Designing a minibinder against an Actinomycetes enoyl-CoA hydratase

A tyrosine near the end of the target, an enoyl-CoA hydratase from Actinomycetes, offers a binder both a backbone to pair with and a side chain that can pack and hydrogen-bond. Here we follow variants of a 71-residue minibinder that sits against it. All structures and binding effects described are computed predictions, not measurements.

Target sequence: MNMSVVKKMSIVAGTMGAAAVLSVVGSPIASANSFSASTQGGTATYDDGGDQFCAFAWNTEGARSVRVTLTAVSRPGPSHDFTDRNTYAGGNAGNTCRSLATAYEDTRYKAVIRGYWGETGTTETTTVYFYS

Starting binder: MYKLEYDIKVKYIDENGNKVTVIFLYPMTAKKELTKKEIFELYKEATKDDPDAKYDDDNHLSYKVKRTPLQ

Predicted starting complex, target first:
């Protein structure tokens, strides 16, 4: 395999003048997104109907925690930084939720979701961009 | 004309060896579905100022789309 052929193909894929082309192709819609995302040891969910963002650490044997940082990125809005811990990490079997009800409708948000696994002491990160 | 709801995922290993997944949920309207090349350029442009949304030719990008015809 010729390494320069692979590099050229990758570079061309990344260098197109995308902004001008994509602005002609279509328009973004700032409509709200409900979703569920996993990380190691738990999940994070956003329910647009209730404007609730929840973190849930699985209550399995061993310390699990799910930390969520919420930041508005398209305009000013409420920020949150919260953690759900299972019973083995000093919490309980329930989830932990924060509200985005005071955010302007259809604000773009960035969620950084960090799942902690006590047996290995490791953290996995999942980042989600969505409309609130 | 379609409503297109993209779920774009990029996976990489950061400088500390930690696994990172970025999920970019992107609803839009368009006359036709975007090609994979156009999806990659959209992701790059939409996240160009965000240091947590890393991408390059070594990154693994995948996506799903839900399409709804509009009148």
């Amino acid at each position: 395999m010729n390494m320069s052929v692979v590099k050229k193909m990758s570079i061309v894929a990344g260098t197109m003048g995308a902004a001008a082309v994509l602005s002609v192709v279509g328009s973004p819609i700032a409509s709200a997104n409900s979703f569920s995302a996993s990380t190691q040891g738990g999940t994070a969910t956003y329910d647009d109907g209730g404007d609730q963002f929840c973190a849930f650490a699985w209550n399995t044997e061993g310390a699990r925690s799910v930390r969520v940082t919420l930041t508005a990125v398209s305009r000013p809005g409420p920020s949150h930084d919260f953690t759900d811990r299972n019973t083995y990490a000093g919490g309980n079997a329930g989830n932990t939720c924060r509200s985005l009800a005071t955010a302007y409708e259809d604000t773009r948000y960035k969620a950084v979701i960090r799942g902690y696994w006590g047996e290995t002491g490791t953290t996995e990160t999942t980042t989600v961009y969505f409309y609130s | 004309m379609y409503k297109l709801e993209y779920d774009i995922k990029v996976k990489y290993i950061d400088e500390n060896g930690n696994k990172v997944t970025v999920i970019f949920l992107y609803p839009m309207t368009a006359k036709k579905e975007l090609t994979k090349k156009e999806i990659f350029e959209l992701y790059k442009e939409a996240t160009k100022d965000d240091p947590d949304a890393k991408y390059d030719d070594d990154n693994h990008l995948s996506y799903k789309v839900k399409r709804t015809p509009l009148q």

That tyrosine is the target's Tyr129. The binder's second strand pairs with the target backbone from Thr125 to Tyr129, then continues alongside target Ile29 and Ser27. Nearby, binder Asp50 and Asp52 form salt bridges with target Lys110. Each trial makes substitutions in the running best, initially this starting binder, and is compared with it.

Trial 1, p.Tyr12Phe: a worse binder, by prediction. Binder position 12 lies in the first strand and makes no consistent target contact with or without its hydroxyl. Yet the binder shifts, losing Pro27's packing against target Ile29 and Leu42's against target Leu22. The effect seems indirect, and the start remains the running best.

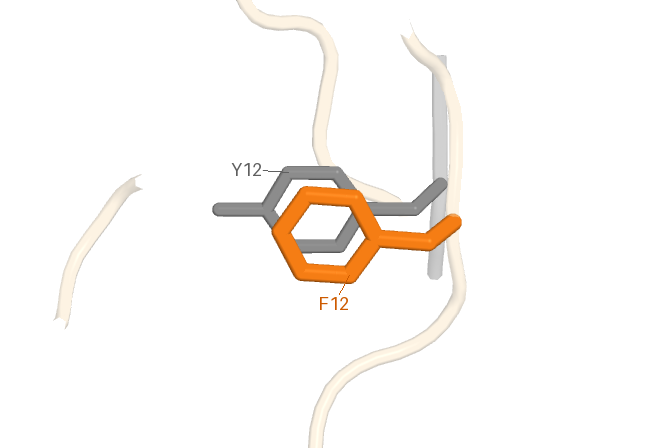
The p.Tyr12Phe site, old side chain gray and new orange, with no target residue (blue in other close-ups) near enough to draw. Each close-up shows one of several predicted models, with close polar atoms joined by dashes; the text follows the consensus of the predictions, so the two can differ.

In trial 2, p.Leu25Phe + p.Asp50Val may leave the binder about as potent as the running best in predicted binding. On the second strand, Leu25 rests against target Phe35 and Val128, whereas Phe25 meets target Ser31 and Asn33 in a different binding arrangement. In the binder's loop, Val50 gives up the salt bridge to target Lys110 and the hydrogen bond to Tyr129, but lies against target Arg108 and Tyr129. New contacts may offset lost ones. Neither substitution is kept.

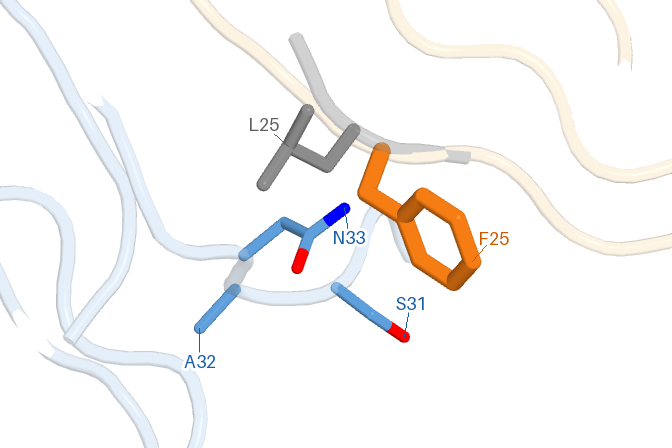
The p.Leu25Phe site with target Ser31, Ala32 and Asn33, the old binder overlaid on the new pose.

With p.Pro27Ile in trial 3, the binder is predicted to grip the target far worse. Its second-strand Pro27 nestles against target Ile29 and Tyr131 and makes a backbone hydrogen bond with Ile29. The variant cannot be placed reliably, so its contacts are unknown. Proline's compact ring may hold the strand in a shape that suits this surface. Pro27 stays.

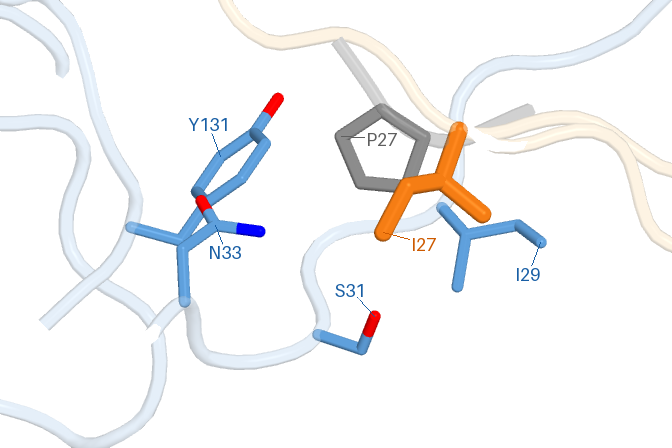
The p.Pro27Ile variant overlaid on the earlier pose, with target Ile29, Ser31, Asn33 and Tyr131.

Trial 4 flags p.Phe24Ile for a predicted affinity gain. On the second strand, Phe24 touches target Arg108 and Tyr129, while the smaller Ile24 touches only Tyr129. The binder shifts, bringing its Thr47 against that tyrosine and losing its Asp52 salt bridge to target Lys110. Isoleucine favors strands and may let the binder settle more snugly. This variant becomes the running best.

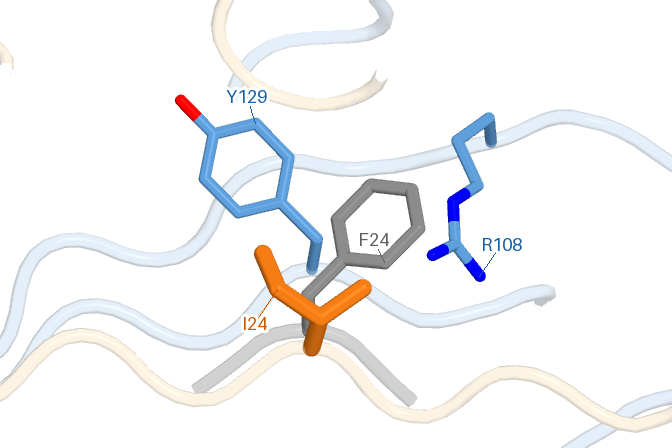
The p.Phe24Ile site beside target Arg108 and Tyr129.

In trial 5, the p.Leu25Phe variant is predicted to bind far worse. Leu25 fits among target Asn33, Phe35 and Val128, its backbone hydrogen-bonded to target Arg108 and Tyr129. Phe25 only grazes Tyr129, and the displaced binder loses its Lys3 and Pro27 contacts with target Ile29. The ring seems too bulky for this arrangement; in trial 2 it came with another substitution and a different pose. Leu25 stays.

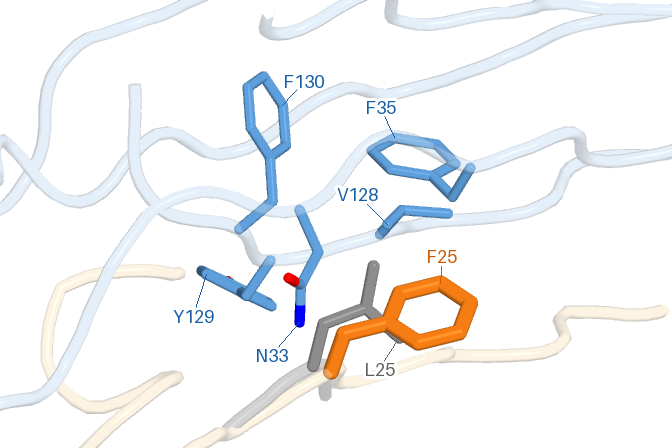
The p.Leu25Phe site among target Asn33, Phe35, Val128, Tyr129 and Phe130.

Next to the running best, trial 6's p.Pro27Met + p.Thr29Ile variant is expected to bind far worse. Both second-strand positions lose their backbone hydrogen bonds, to target Ile29 and Ser27 respectively. As the binder shifts, Met27 lies against target Ile29 and Ser31 but leaves Tyr131, and the binder's new Ile29 only brushes the target's Ile29. Broken strand pairing is a likely cause, though neither substitution can be singled out. Both are dropped.

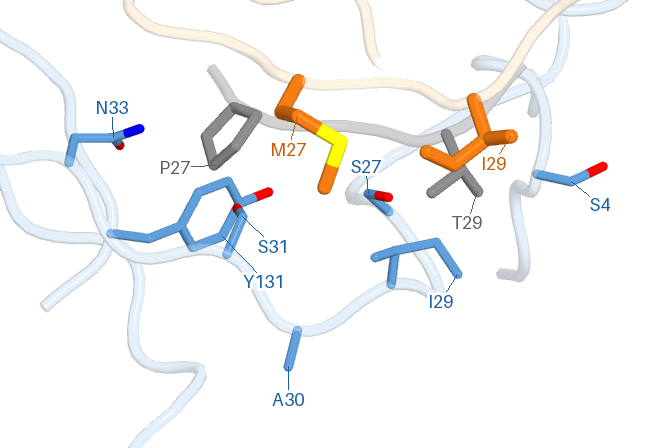
The p.Pro27Met + p.Thr29Ile sites near target Ser27, Ile29, Ser31 and Tyr131.

Trial 7, p.Tyr55Val: a better binder, as modelled. This swaps a large aromatic side chain for a small branched one in a binder loop. Neither has a lasting contact with the target, so the contacts do not explain the gain. Val55 joins Ile24 in the running best.

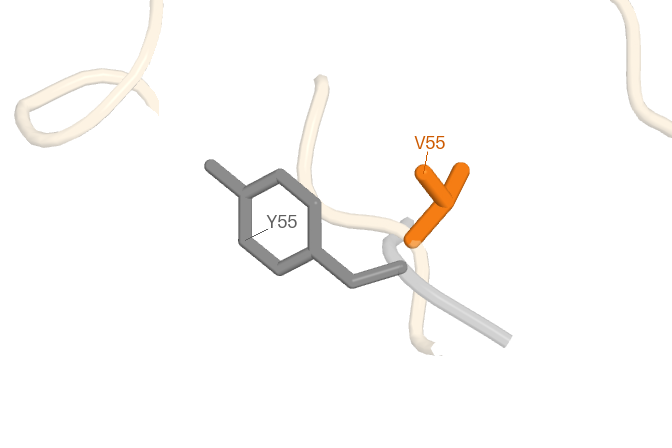
The p.Tyr55Val site, with no target residue close enough to show.

In trial 8, p.Leu25Ile may render the binder less potent in predicted binding. Ile25 keeps the backbone hydrogen bonds and the hydrophobic contacts with target Phe35, Val128 and Phe130, but no longer reaches target Asn33. Isoleucine matches leucine in size and branches closer to the backbone, which suggests that shape matters here. Leu25 is retained.

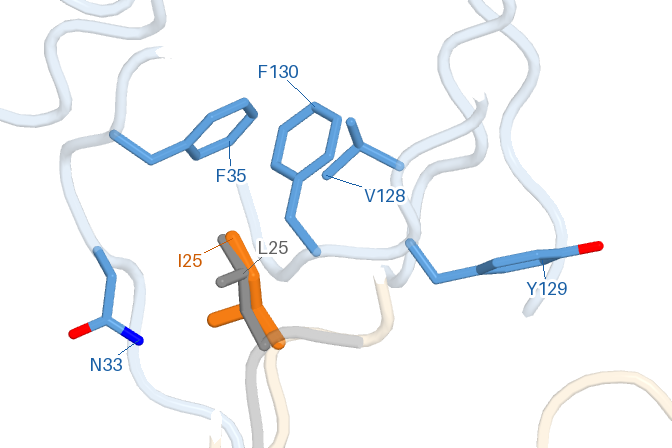
The p.Leu25Ile site with target Asn33, Phe35, Val128 and Phe130.

With p.Leu25Tyr in trial 9, the binder is expected to grip the target far worse. Leucine's fit against target Phe35, Val128 and Phe130 gives way to a complex too uncertain to interpret. Tyrosine plausibly crowds this hydrophobic patch while adding a hydroxyl that is costly to bury. The running best is unchanged.

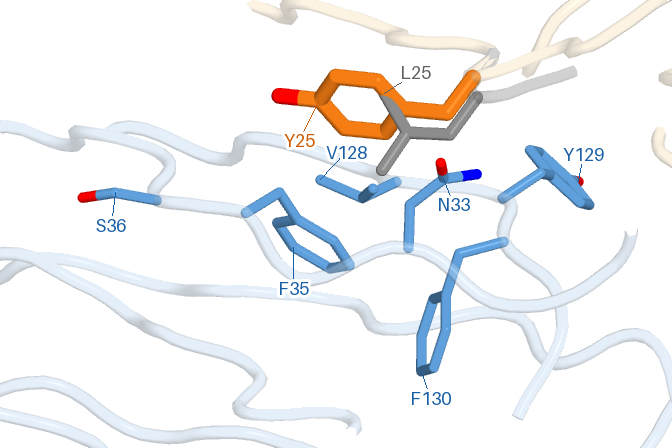
The p.Leu25Tyr site with target Asn33, Phe35, Val128 and Phe130.

Trial 10 flags p.Val20Lys + p.Met28Gln for a computed affinity loss. On the second strand, Lys20 leans on target Thr125, which Val20 hardly reaches, but polar Gln28 loses methionine's contact with target Gly26. The binder moves, separating its Leu25 from target Asn33 and its Tyr26 from target Pro28, and breaking Pro27's backbone bond to target Ile29. These losses may outweigh the gain, but either substitution could be responsible. Neither is kept.

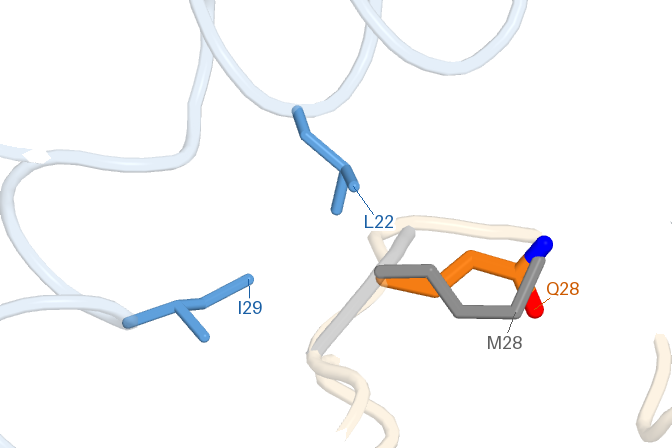
The p.Met28Gln site with target Leu22 and Ile29, the old binder overlaid on the new pose.

In trial 11, the p.Pro27Asp variant is predicted to bind worse. Asp27 preserves the backbone bond and packing with target Ile29 and adds a hydrogen bond to target Asn33, while binder Val22 picks up target Thr127. However, the contact with target Tyr131 disappears. A new polar bond apparently cannot replace proline's rigidity and its fit against that ring, and Pro27 stays.

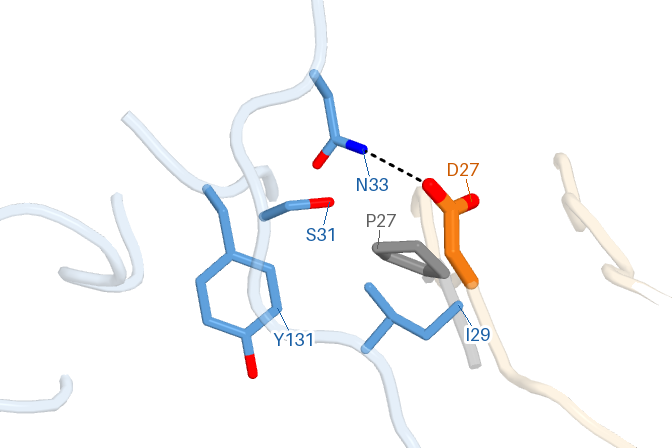
The p.Pro27Asp site among target Ile29, Ser31, Asn33 and Tyr131.

Next to the running best, trial 12's p.Tyr12Phe + p.Ala46Glu variant is computed to bind better. In the binder's helix, Ala46 scarcely reaches target Tyr129, whereas the longer, negative Glu46 forms a salt bridge with target Arg108. Binder position 12 still has no regular partner on the target. Elsewhere, binder Val22 gains target Thr127 and Leu25 loses target Asn33. The salt bridge is the likelier explanation, given trial 1, but p.Ala46Glu is not tested alone. Both substitutions are carried forward.

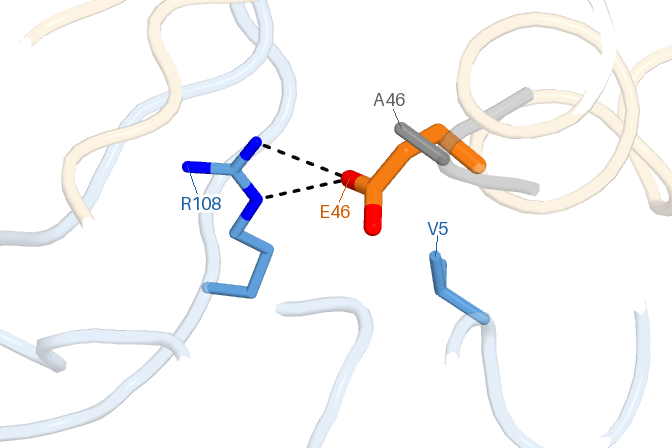
The p.Ala46Glu site with target Val5 and Arg108.

Trial 13, p.Lys32Trp: essentially no change in predicted binding. Lysine and tryptophan alike only skim target Val25 from this binder loop. A large hydrophobic ring probably offers little without a surface to bury it against. Lys32 stays.

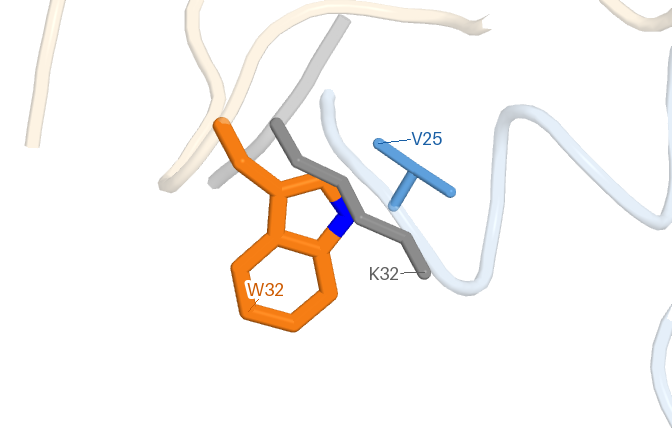
The p.Lys32Trp site beside target Val25.

In trial 14, p.Lys37His is expected to leave the binder about equally potent at binding the target. Neither side chain engages the target consistently from this helix position, which may explain the tolerance. Binder Tyr26 gains a contact with target Leu22, to no evident benefit. The substitution is not kept.

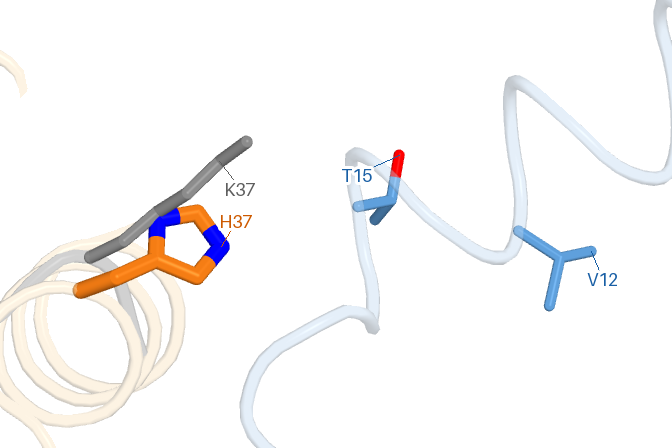
The p.Lys37His site with target Val12 and Thr15.

With p.Lys3Arg + p.Glu38Gln in trial 15, the binder's modelled grip is about the same. On the first strand, Arg3 keeps lysine's positive charge and its packing against target Ile29. In the helix, Glu38 rests on target Val21, while neutral Gln38 only brushes target Val25. Both swaps are conservative and seem to disturb little that matters. The running best stands.

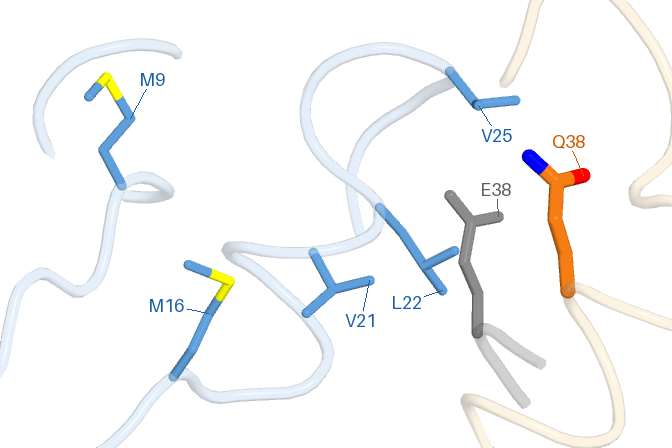
The p.Glu38Gln site near target Val21, Leu22 and Val25.

Trial 16 flags p.Pro27Phe for a predicted affinity loss. Phe27 still meets target Tyr131 but loses the backbone bond and packing with target Ile29. As the binder shifts, its Tyr26, Met28 and Thr29 lose their links to target Pro28, Gly26 and Ser27 respectively. The large ring appears to pry this stretch away, and Pro27 is retained.

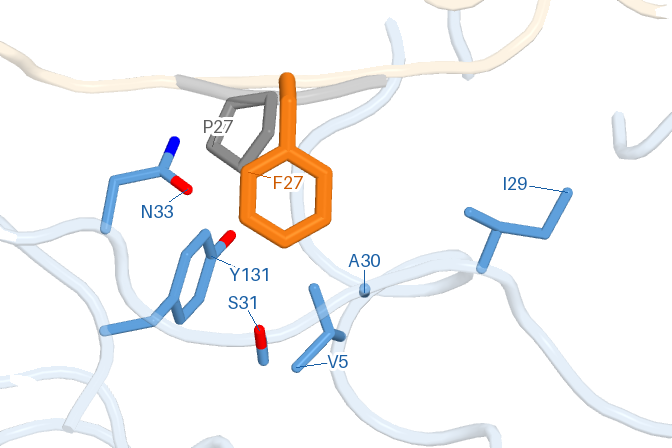
The p.Pro27Phe site near target Ile29, Ser31, Asn33 and Tyr131, the old binder overlaid on the new pose.

In trial 17, the p.Thr21His + p.Leu42Arg variant is predicted to bind far worse. On the second strand, His21 keeps threonine's backbone bonds to target Thr125 and Thr127 and its packing against Thr126, and adds a hydrogen bond to target Glu124. In the binder's helix, neither Leu42 nor Arg42 holds a target contact here. The binder sits differently, but these local contacts do not explain the loss or show which substitution causes it. Both are dropped.

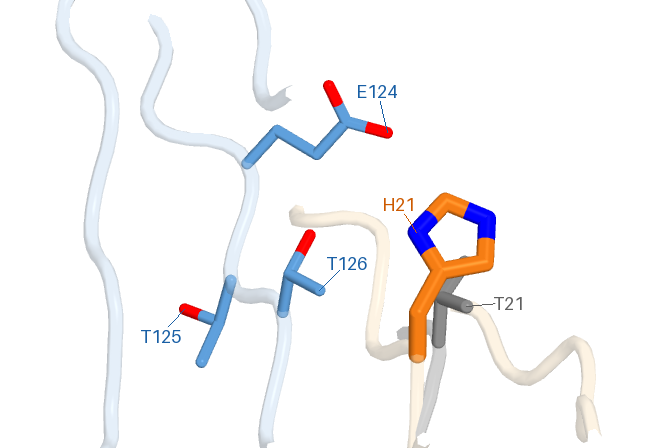
The p.Thr21His site with target Glu124, Thr125 and Thr126, the old binder overlaid on the new pose.

Next to the running best, trial 18's p.Glu46Lys variant is expected to bind far worse. The helix loses its salt bridge to target Arg108, and Lys46 makes only glancing contact with that arginine and target Tyr129. A new contact between binder Pro27 and target Ser31 does not compensate. Attraction has probably turned into repulsion, which supports the reading of trial 12. Glu46 stays.

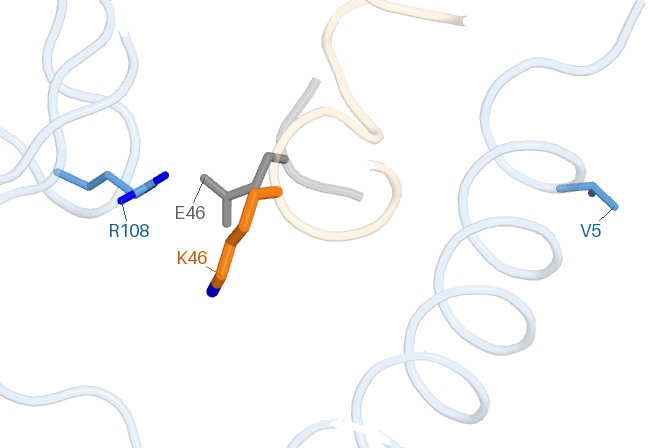
The p.Glu46Lys site with target Val5 and Arg108.

Trial 19, p.Thr21Asn + p.Thr29Leu: little or no change in computed binding. Asn21 adds hydrogen bonds to target Glu124 and Thr126, while Leu29 lies against target Ile29 as threonine does. Binder Pro27 gains target Ser31, and binder Ile23 loses target Thr126. Both substituted positions keep their backbone pairing, which may be why the changes are tolerated. Neither is carried forward.

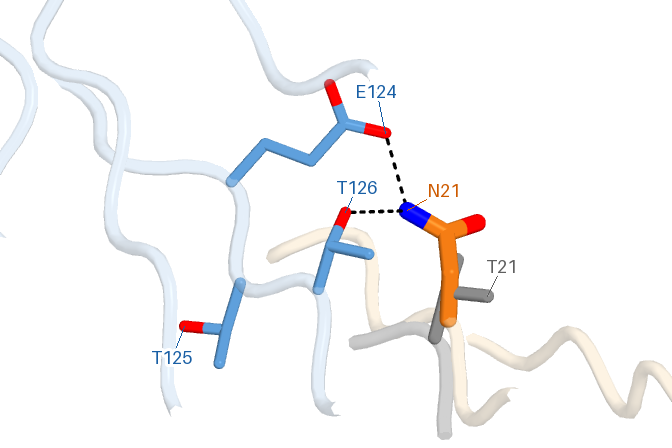
The p.Thr21Asn site beside target Glu124, Thr125 and Thr126.

The best design overall is the trial 12 variant, carrying p.Tyr12Phe + p.Phe24Ile + p.Ala46Glu + p.Tyr55Val. It is predicted to bind far better than the start, and its interface is modelled with confidence.

Final binder: MYKLEYDIKVKFIDENGNKVTVIILYPMTAKKELTKKEIFELYKEETKDDPDAKVDDDNHLSYKVKRTPLQ

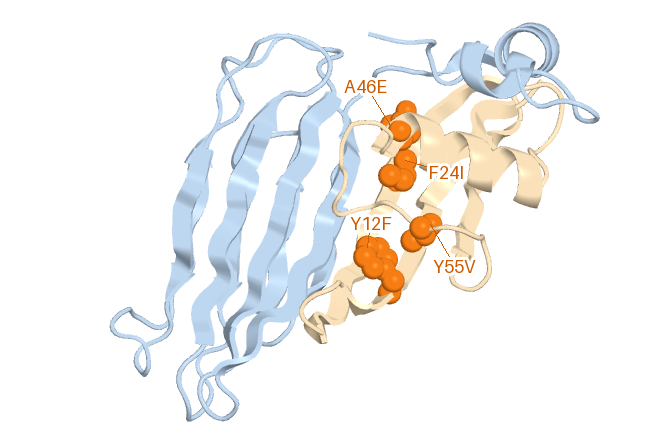
The whole final complex, target pale blue and binder pale orange, with side chains that differ from the start as orange spheres.

Against this target, the predictions favor a binder strand that stays paired from position 19 to 29, first with target Thr125, Thr127 and Tyr129, then with target Ile29 and Ser27. Along that strand they prefer isoleucine to phenylalanine at 24, against target Tyr129; leucine at 25, against target Phe35, Val128 and Phe130; and proline at 27, against target Ile29 and Tyr131. Binder positions 21 and 29 accept asparagine and leucine together, with pairing intact.

Beyond the strand, the predictions favor an acidic side chain at binder position 46, facing target Arg108. The best design also retains Asp50, which engages target Lys110 and Tyr129, and benefits from Val55 for reasons the contacts leave open. The changes to avoid are aromatic rings or isoleucine at 25, replacements for Pro27, and a positive charge at 46. Extra hydrogen bonds are no guarantee of better predicted binding, which appears to depend more on backbone pairing, close fit and matching charge.